The starting design was a nanobody (VHH) against TnpV, a transposon-encoded protein from Selenomonas; the target sequence used may be only one domain of it. Structures and outcomes alike were computed, not measured: each verdict reflects how favorably a model scored the interface. Residues are numbered sequentially along each chain shown.

Target sequence (TnpV): MPTGTEHGYWRSICKKYMQEQRADDWRYLLKIGRTDTFLNVVDQKFYEKEYSVPMEEYGVTEELKAKDPMAWIQCYNQVRAQIKERCSRTWKIFAQAMLIYSKRQESKLS
Starting design (nanobody): QVQLQESGGGLVQAGGSLRLSCAASGSITSSTVMGWYRQAPGKQREFVAISVDGGTDYAGSVKGRFTISRDNAKNTVYLQMNSLEPEDTAVYYCNVFEDLDAYWGQGTQVTVSA

The nanobody was modelled against a largely helical face of the target. In its CDR3, Leu100 packed among target residues Lys45, Phe46, Lys49 and Phe94, and its backbone hydrogen-bonded to Lys49. Phe97 lay against Thr90, Ile93 and Phe94, while Asp101 formed a salt bridge with Lys49. In CDR2, Ile50 met Gln96, Val52 met Ile100 and Tyr101, and Asp57 hydrogen-bonded to Gln96 and packed on Ile100. Asp53 hydrogen-bonded to Tyr101 through its side chain and to Arg104 through its backbone. Val33 in CDR1 covered Ala97, and framework residues Phe47 and Trp104 rested on Gln96 and Ile93.

## Trial 1: Asn95→Arg and Leu100→Ala

Both edits fell in CDR3. Asn95 came only marginally near target Ile93, whereas Leu100 filled the pocket formed by Lys45, Phe46, Lys49 and Phe94. Predicted affinity decreased greatly, and the starting design remained the best design so far. The model could not place this design reliably, so no new contacts can be described. Alanine's short side chain would probably have left much of the pocket empty, but the added arginine may also have contributed.

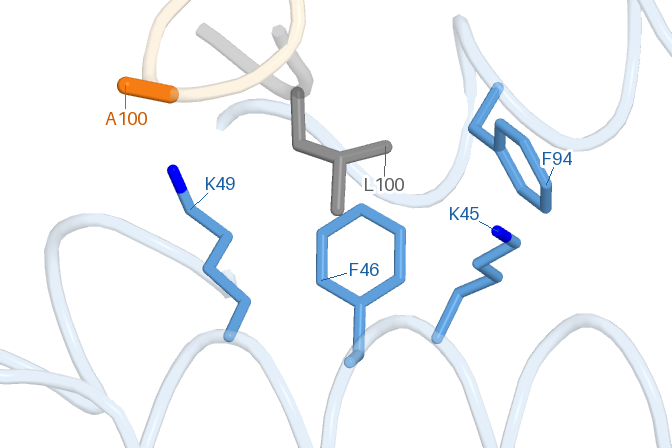
Close-up of Leu100→Ala laid onto the starting design's pose, with the old side chain gray, the new one orange, and target residues Lys45, Phe46, Lys49 and Phe94 blue. The close-ups each come from a single predicted structure, whose polar contacts are dashed; the discussion ignores those that don't recur across predictions.

## Trial 2: Leu100→Met

This edit changed the same CDR3 leucine, alone and to a side chain of similar size. Computed binding went up, and the design became the best so far. Met100 kept every contact of Leu100, including the backbone hydrogen bond to Lys49. Nearby, Ile50 gained contact with Ala97 and Asn95 with Ile93, while Phe97 lost Thr90. Methionine's long, flexible, nonpolar chain probably suited this mostly greasy pocket slightly better.

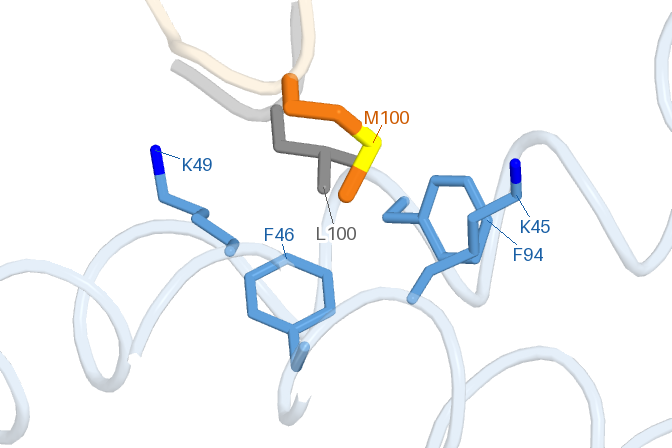
Close-up of Leu100→Met with target residues Lys45, Phe46, Lys49 and Phe94.

## Trial 3: Gly54→Tyr and Asp101→Glu

Gly54, in CDR2, sat at the edge of the interface near Arg104. Asp101, in CDR3, now lay only loosely beside Lys49 and Thr90. With both edits in place, predicted affinity fell sharply, and the Met100 design stayed the best so far. No dependable pose emerged. Replacing glycine with bulky tyrosine may have caused a clash, though the pair cannot show which edit did the harm.

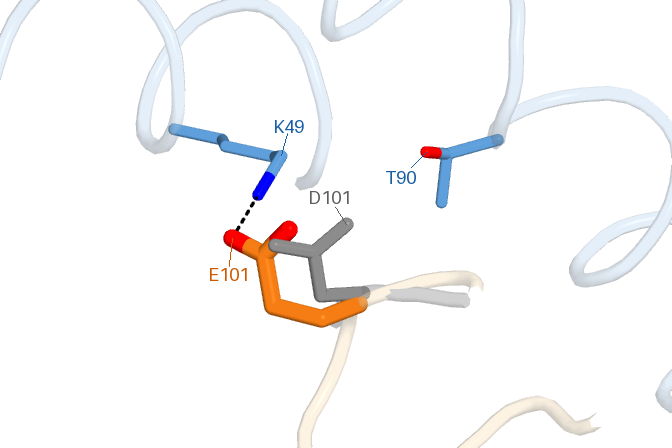
Close-up of Asp101→Glu with target residues Lys49 and Thr90.

## Trial 4: Val52→Phe and Asn95→Asp

Val52, in CDR2, packed on Ile100 and Tyr101, and Asn95, in CDR3, touched Ile93. Computed binding went down by a large margin, leaving the best design so far unchanged. Again the model gave no placement worth interpreting. Phenylalanine may have been too large for valine's space, and a charged aspartate is a poor partner for Ile93; the two effects could not be separated.

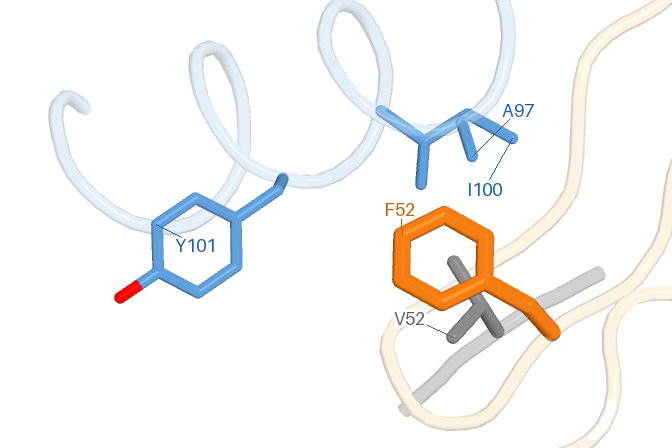
Close-up of Val52→Phe with target residues Ala97, Ile100 and Tyr101.

## Trial 5: Ala102→Ser

Ala102, near the end of CDR3, made only slight contact with Thr90 and Ile93. The small change to serine decreased predicted affinity, and the edit was not kept. Ser102 itself touched the same residues as before. The losses appeared in CDR2, where Ile50 gave up Gln96 and Ala97 and Asp53 gave up its hydrogen bond to Tyr101. The contacts do not explain how position 102 caused them.

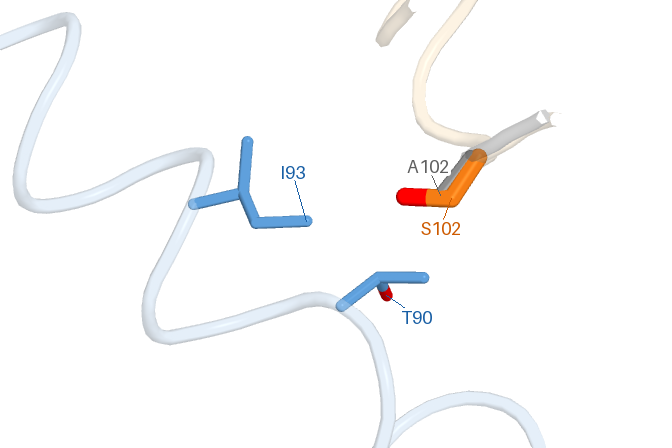
Close-up of Ala102→Ser with target residues Thr90 and Ile93.

## Trial 6: Phe97→Leu

In the best design so far, Phe97 of CDR3 packed on Ile93 and Phe94. Exchanging its aromatic ring for leucine's branched chain left computed binding about the same, so phenylalanine was retained. Leu97 held both contacts and also reached Thr90. Both side chains are nonpolar, which was probably what mattered most against Ile93 and Phe94.

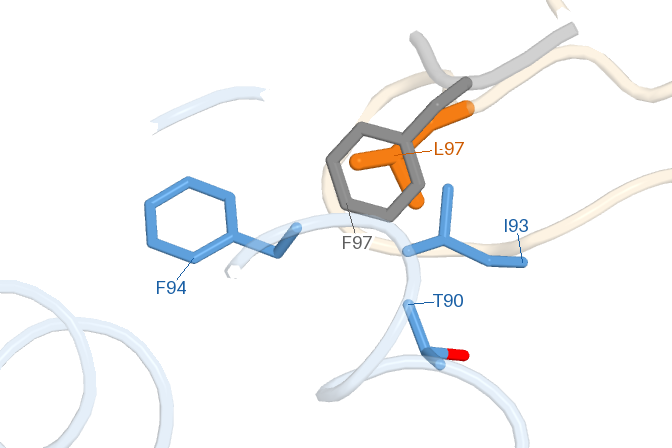
Close-up of Phe97→Leu with target residues Thr90, Ile93 and Phe94.

## Trial 7: Asp57→Leu

By this stage Asp57, in CDR2, was modelled in salt bridges with Arg22 and Lys103 while also packing on Ile100. It lay close to Asp25 as well, a residue of like charge. The edit to leucine gave up those salt bridges, yet predicted affinity increased, and this became the best design so far. Leu57 packed on Arg22, Gln96, Leu99 and Ile100, and the backbone of Tyr58 gained a hydrogen bond to Arg22; Asn95 lost Ile93. The broader nonpolar contact, together with relief from Asp25, probably outweighed the lost charge pairs.

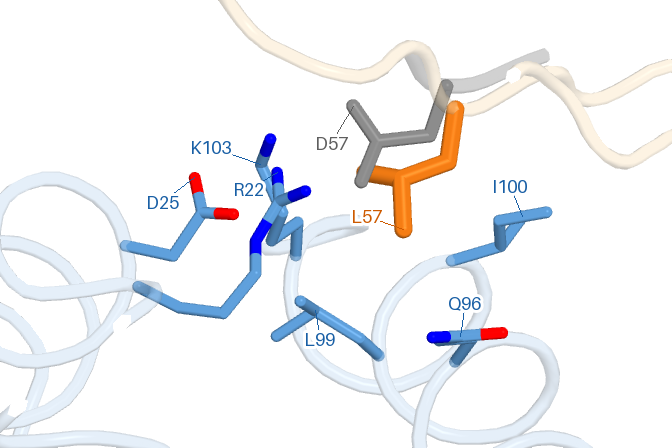
Close-up of Asp57→Leu with target residues Arg22, Asp25, Gln96, Leu99, Ile100 and Lys103.

## Trial 8: Ala102→His

Here Ala102, still only skimming Thr90 and Ile93, was replaced by a much larger, polar side chain. Computed binding went down, and alanine stayed. His102 did form new contacts, a hydrogen bond to the backbone of Arg89 and packing on Ile93. However, Tyr37 lost its packing on Ile93 and its hydrogen bond to Gln96, and Val33 moved from Ala97 to Ile93. The larger side chain probably disturbed its surroundings by more than its own contacts repaid.

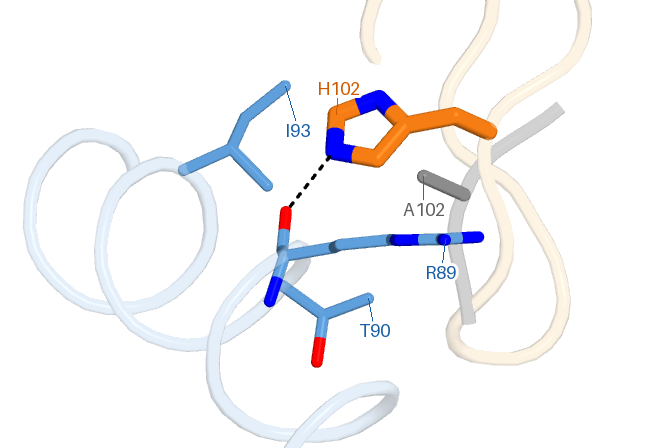
Close-up of Ala102→His with target residues Arg89, Thr90 and Ile93.

## Trial 9: Tyr58→Trp

Tyr58, in CDR2, met the target through a backbone hydrogen bond to Arg22. Swapping one large aromatic side chain for another made no real difference to predicted affinity, and tyrosine was kept. Trp58 preserved the bond, and Ile50 gained contact with Ile100. Since the recorded contact came from the backbone, the side chain probably had little influence.

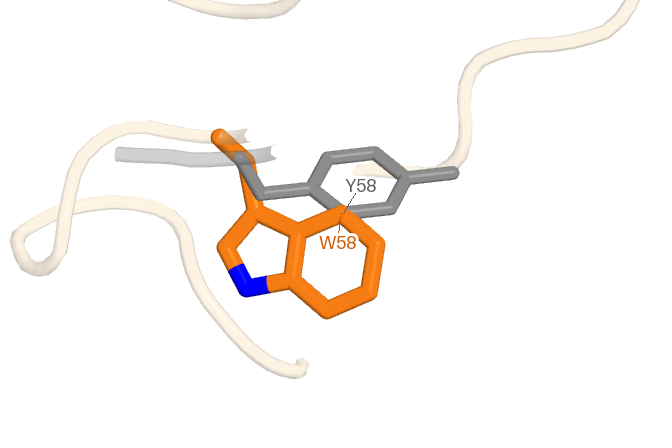
Close-up of Tyr58→Trp, with no target residue near enough to be drawn.

## Trial 10: Leu57→Ile

The edit returned to Leu57, which packed on Arg22, Gln96, Leu99 and Ile100, and replaced it with an isomer of equal size. Even so, predicted affinity decreased, and leucine remained. Ile57 kept Gln96, Leu99 and Ile100 but no longer packed on Arg22. Isoleucine branches closer to the backbone, which probably made its reach less suitable here.

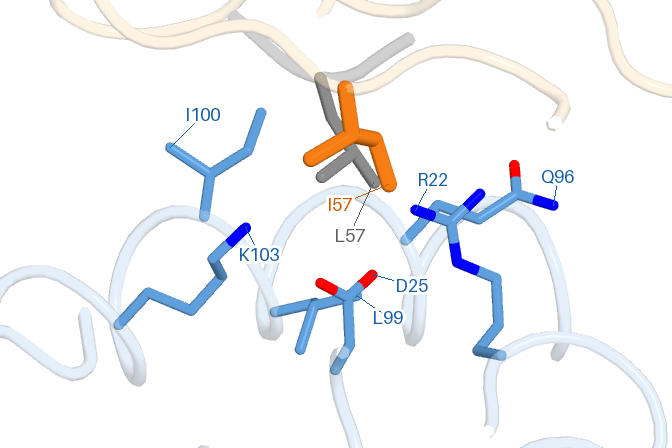
Close-up of Leu57→Ile with target residues Arg22, Asp25, Gln96, Leu99, Ile100 and Lys103.

## Trial 11: Phe97→Tyr

This edit kept the aromatic ring of Phe97, which rested on Ile93 and Phe94, and added a hydroxyl group. Computed binding went down, so phenylalanine stayed in the best design so far. Tyr97 still packed on both residues and touched Thr90 too, so contacts alone do not account for the drop. A likely reason is the cost of placing a polar group in nonpolar surroundings.

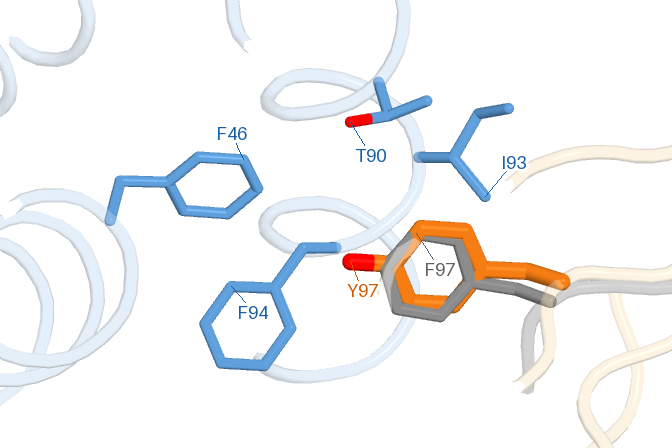
Close-up of Phe97→Tyr with target residues Phe46, Thr90, Ile93 and Phe94.

## Trial 12: Asp53→Leu

Asp53, in CDR2, packed on Tyr101 and hydrogen-bonded to it, while its backbone bonded to Arg104. Changing it to leucine decreased predicted affinity severely, and the edit was dropped. Leu53 packed on Tyr101 and Arg104 and retained the backbone bond. Elsewhere Phe97 regained Thr90, and Asp101 regained its salt bridge with Lys49. What disappeared was the side-chain hydrogen bond to Tyr101, which leucine cannot make; that loss probably mattered most.

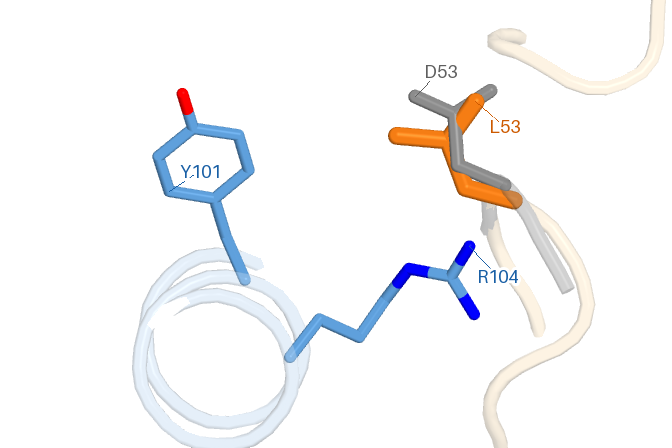
Close-up of Asp53→Leu with target residues Tyr101 and Arg104.

## Trial 13: Val33→Ile and Asp101→Glu

Val33, in CDR1, packed on Ala97, and Asp101 lay loosely beside Lys49 and Thr90. With both edits made, computed binding went up, and the design became the best so far. Ile33 still covered Ala97, while Glu101 formed a salt bridge with Lys49. Glutamate's extra length probably helped it reach the lysine, but the share owed to each edit is unknown.

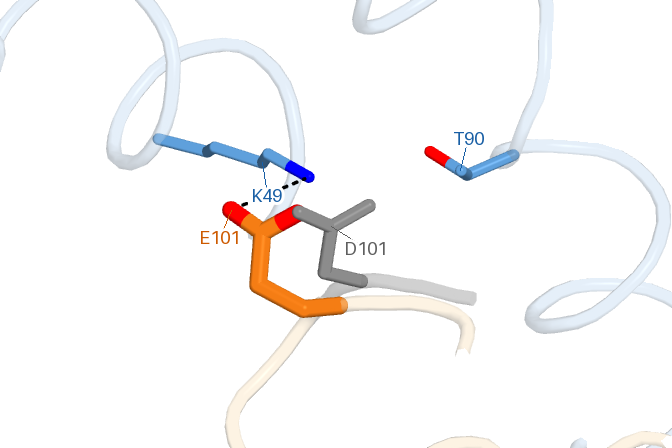
Close-up of Asp101→Glu with target residues Lys49 and Thr90.

## Trial 14: Leu57→Ser and Met100→Leu

Leu57 packed on Arg22, Gln96, Leu99 and Ile100; Met100 occupied the pocket of Lys45, Phe46, Lys49 and Phe94. The two edits together caused a large decrease in predicted affinity, and neither was carried forward. Ser57 touched only Ile100, and Leu100 lost Lys45 but kept its backbone bond to Lys49. Tyr37 also lost Ile93, and the backbone of Tyr58 lost Arg22. Small, polar serine probably could not replace leucine's nonpolar contact, though both edits may have contributed.

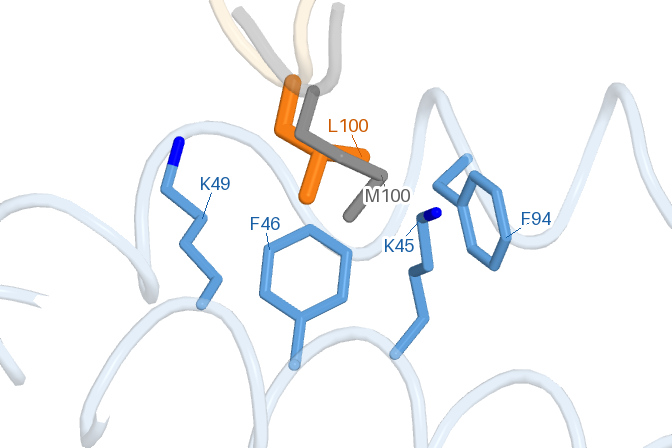
Close-up of Met100→Leu with target residues Lys45, Phe46, Lys49 and Phe94.

## Trial 15: Gly55→Gln and Leu57→Phe

Gly55, in CDR2, only brushed Ile100 and Arg104, close to the well-packed Leu57. Both positions received larger side chains, and computed binding went down steeply; the best design so far was unchanged. The model offered no pose firm enough to read. Crowding is a plausible cause, but it cannot be assigned to either edit.

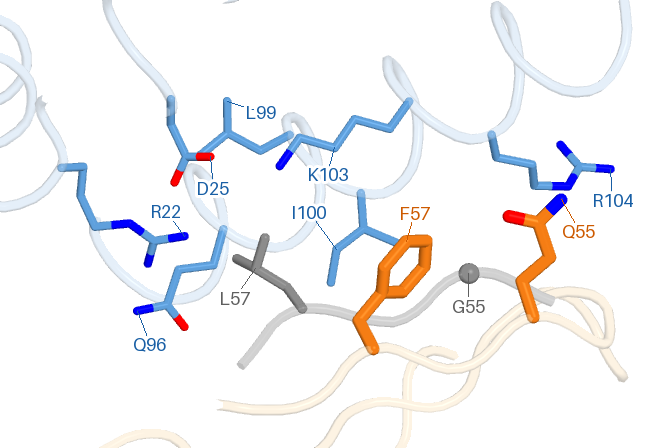
Close-up of Leu57→Phe and Gly55→Gln with target residues Arg22, Asp25, Gln96, Leu99, Ile100, Lys103 and Arg104.

## Trial 16: Leu57→Ala and Phe97→Arg

These edits altered two nonpolar contacts at once: Leu57 on Arg22, Gln96, Leu99 and Ile100, and Phe97 on Ile93 and Phe94. Predicted affinity dropped heavily, and both original residues stayed. The binding pose was too uncertain to supply new contacts. Alanine offers less nonpolar surface, and arginine brings charge toward Ile93 and Phe94; either or both could have been responsible.

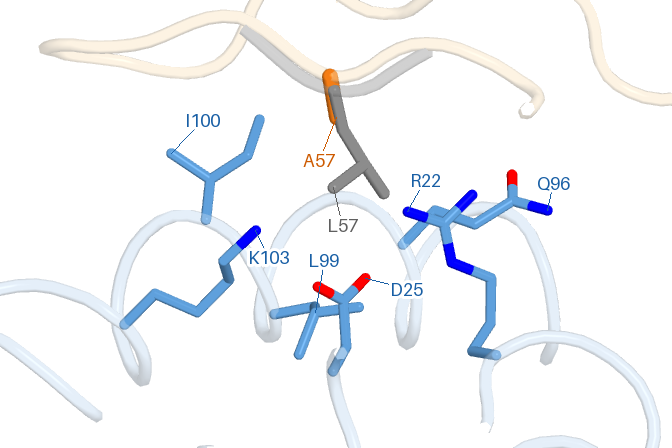
Close-up of Leu57→Ala laid onto the earlier design's pose, with target residues Arg22, Asp25, Gln96, Leu99, Ile100 and Lys103.

## The final design

The best design overall was the one from Trial 13, carrying Val33→Ile, Asp57→Leu, Leu100→Met and Asp101→Glu. Its predicted affinity was far higher than that of the starting design, and its modelled interface was confident.

Final design (nanobody): QVQLQESGGGLVQAGGSLRLSCAASGSITSSTIMGWYRQAPGKQREFVAISVDGGTLYAGSVKGRFTISRDNAKNTVYLQMNSLEPEDTAVYYCNVFEDMEAYWGQGTQVTVSA

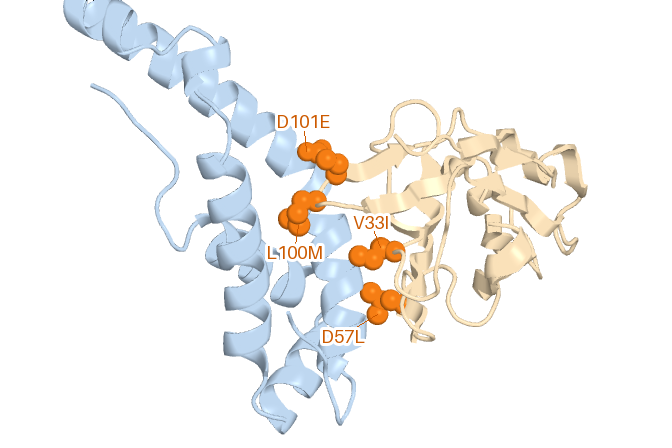
The whole final complex, with the target pale blue, the binder pale orange, and the side chains that differ from the starting design shown as orange spheres.

## What this target wants from a binder

The predictions favor a nonpolar core with a few well-placed polar contacts. At position 100, a long nonpolar side chain suits the pocket of Lys45, Phe46, Lys49 and Phe94, with methionine preferred to leucine. At 57, leucine did better than either aspartate or isoleucine; serine, phenylalanine and alanine appeared only in pairs that fared badly. Position 97 accepts phenylalanine or leucine against Ile93 and Phe94, but tyrosine's added hydroxyl was unfavorable.

Asp53 is best kept for its hydrogen bond to Tyr101, since nonpolar packing did not compensate for losing it. An acidic residue at 101 can pair with Lys49; glutamate did so in the final design, although its benefit was never separated from that of Ile33 over Ala97. Ala102 is best left small and nonpolar, as both serine and histidine lowered computed binding. Position 58 tolerates tyrosine or tryptophan.

Bulk at Val52, Gly54 or Gly55, and charge at Asn95, call for caution rather than a firm rule, because each was tried only alongside another edit.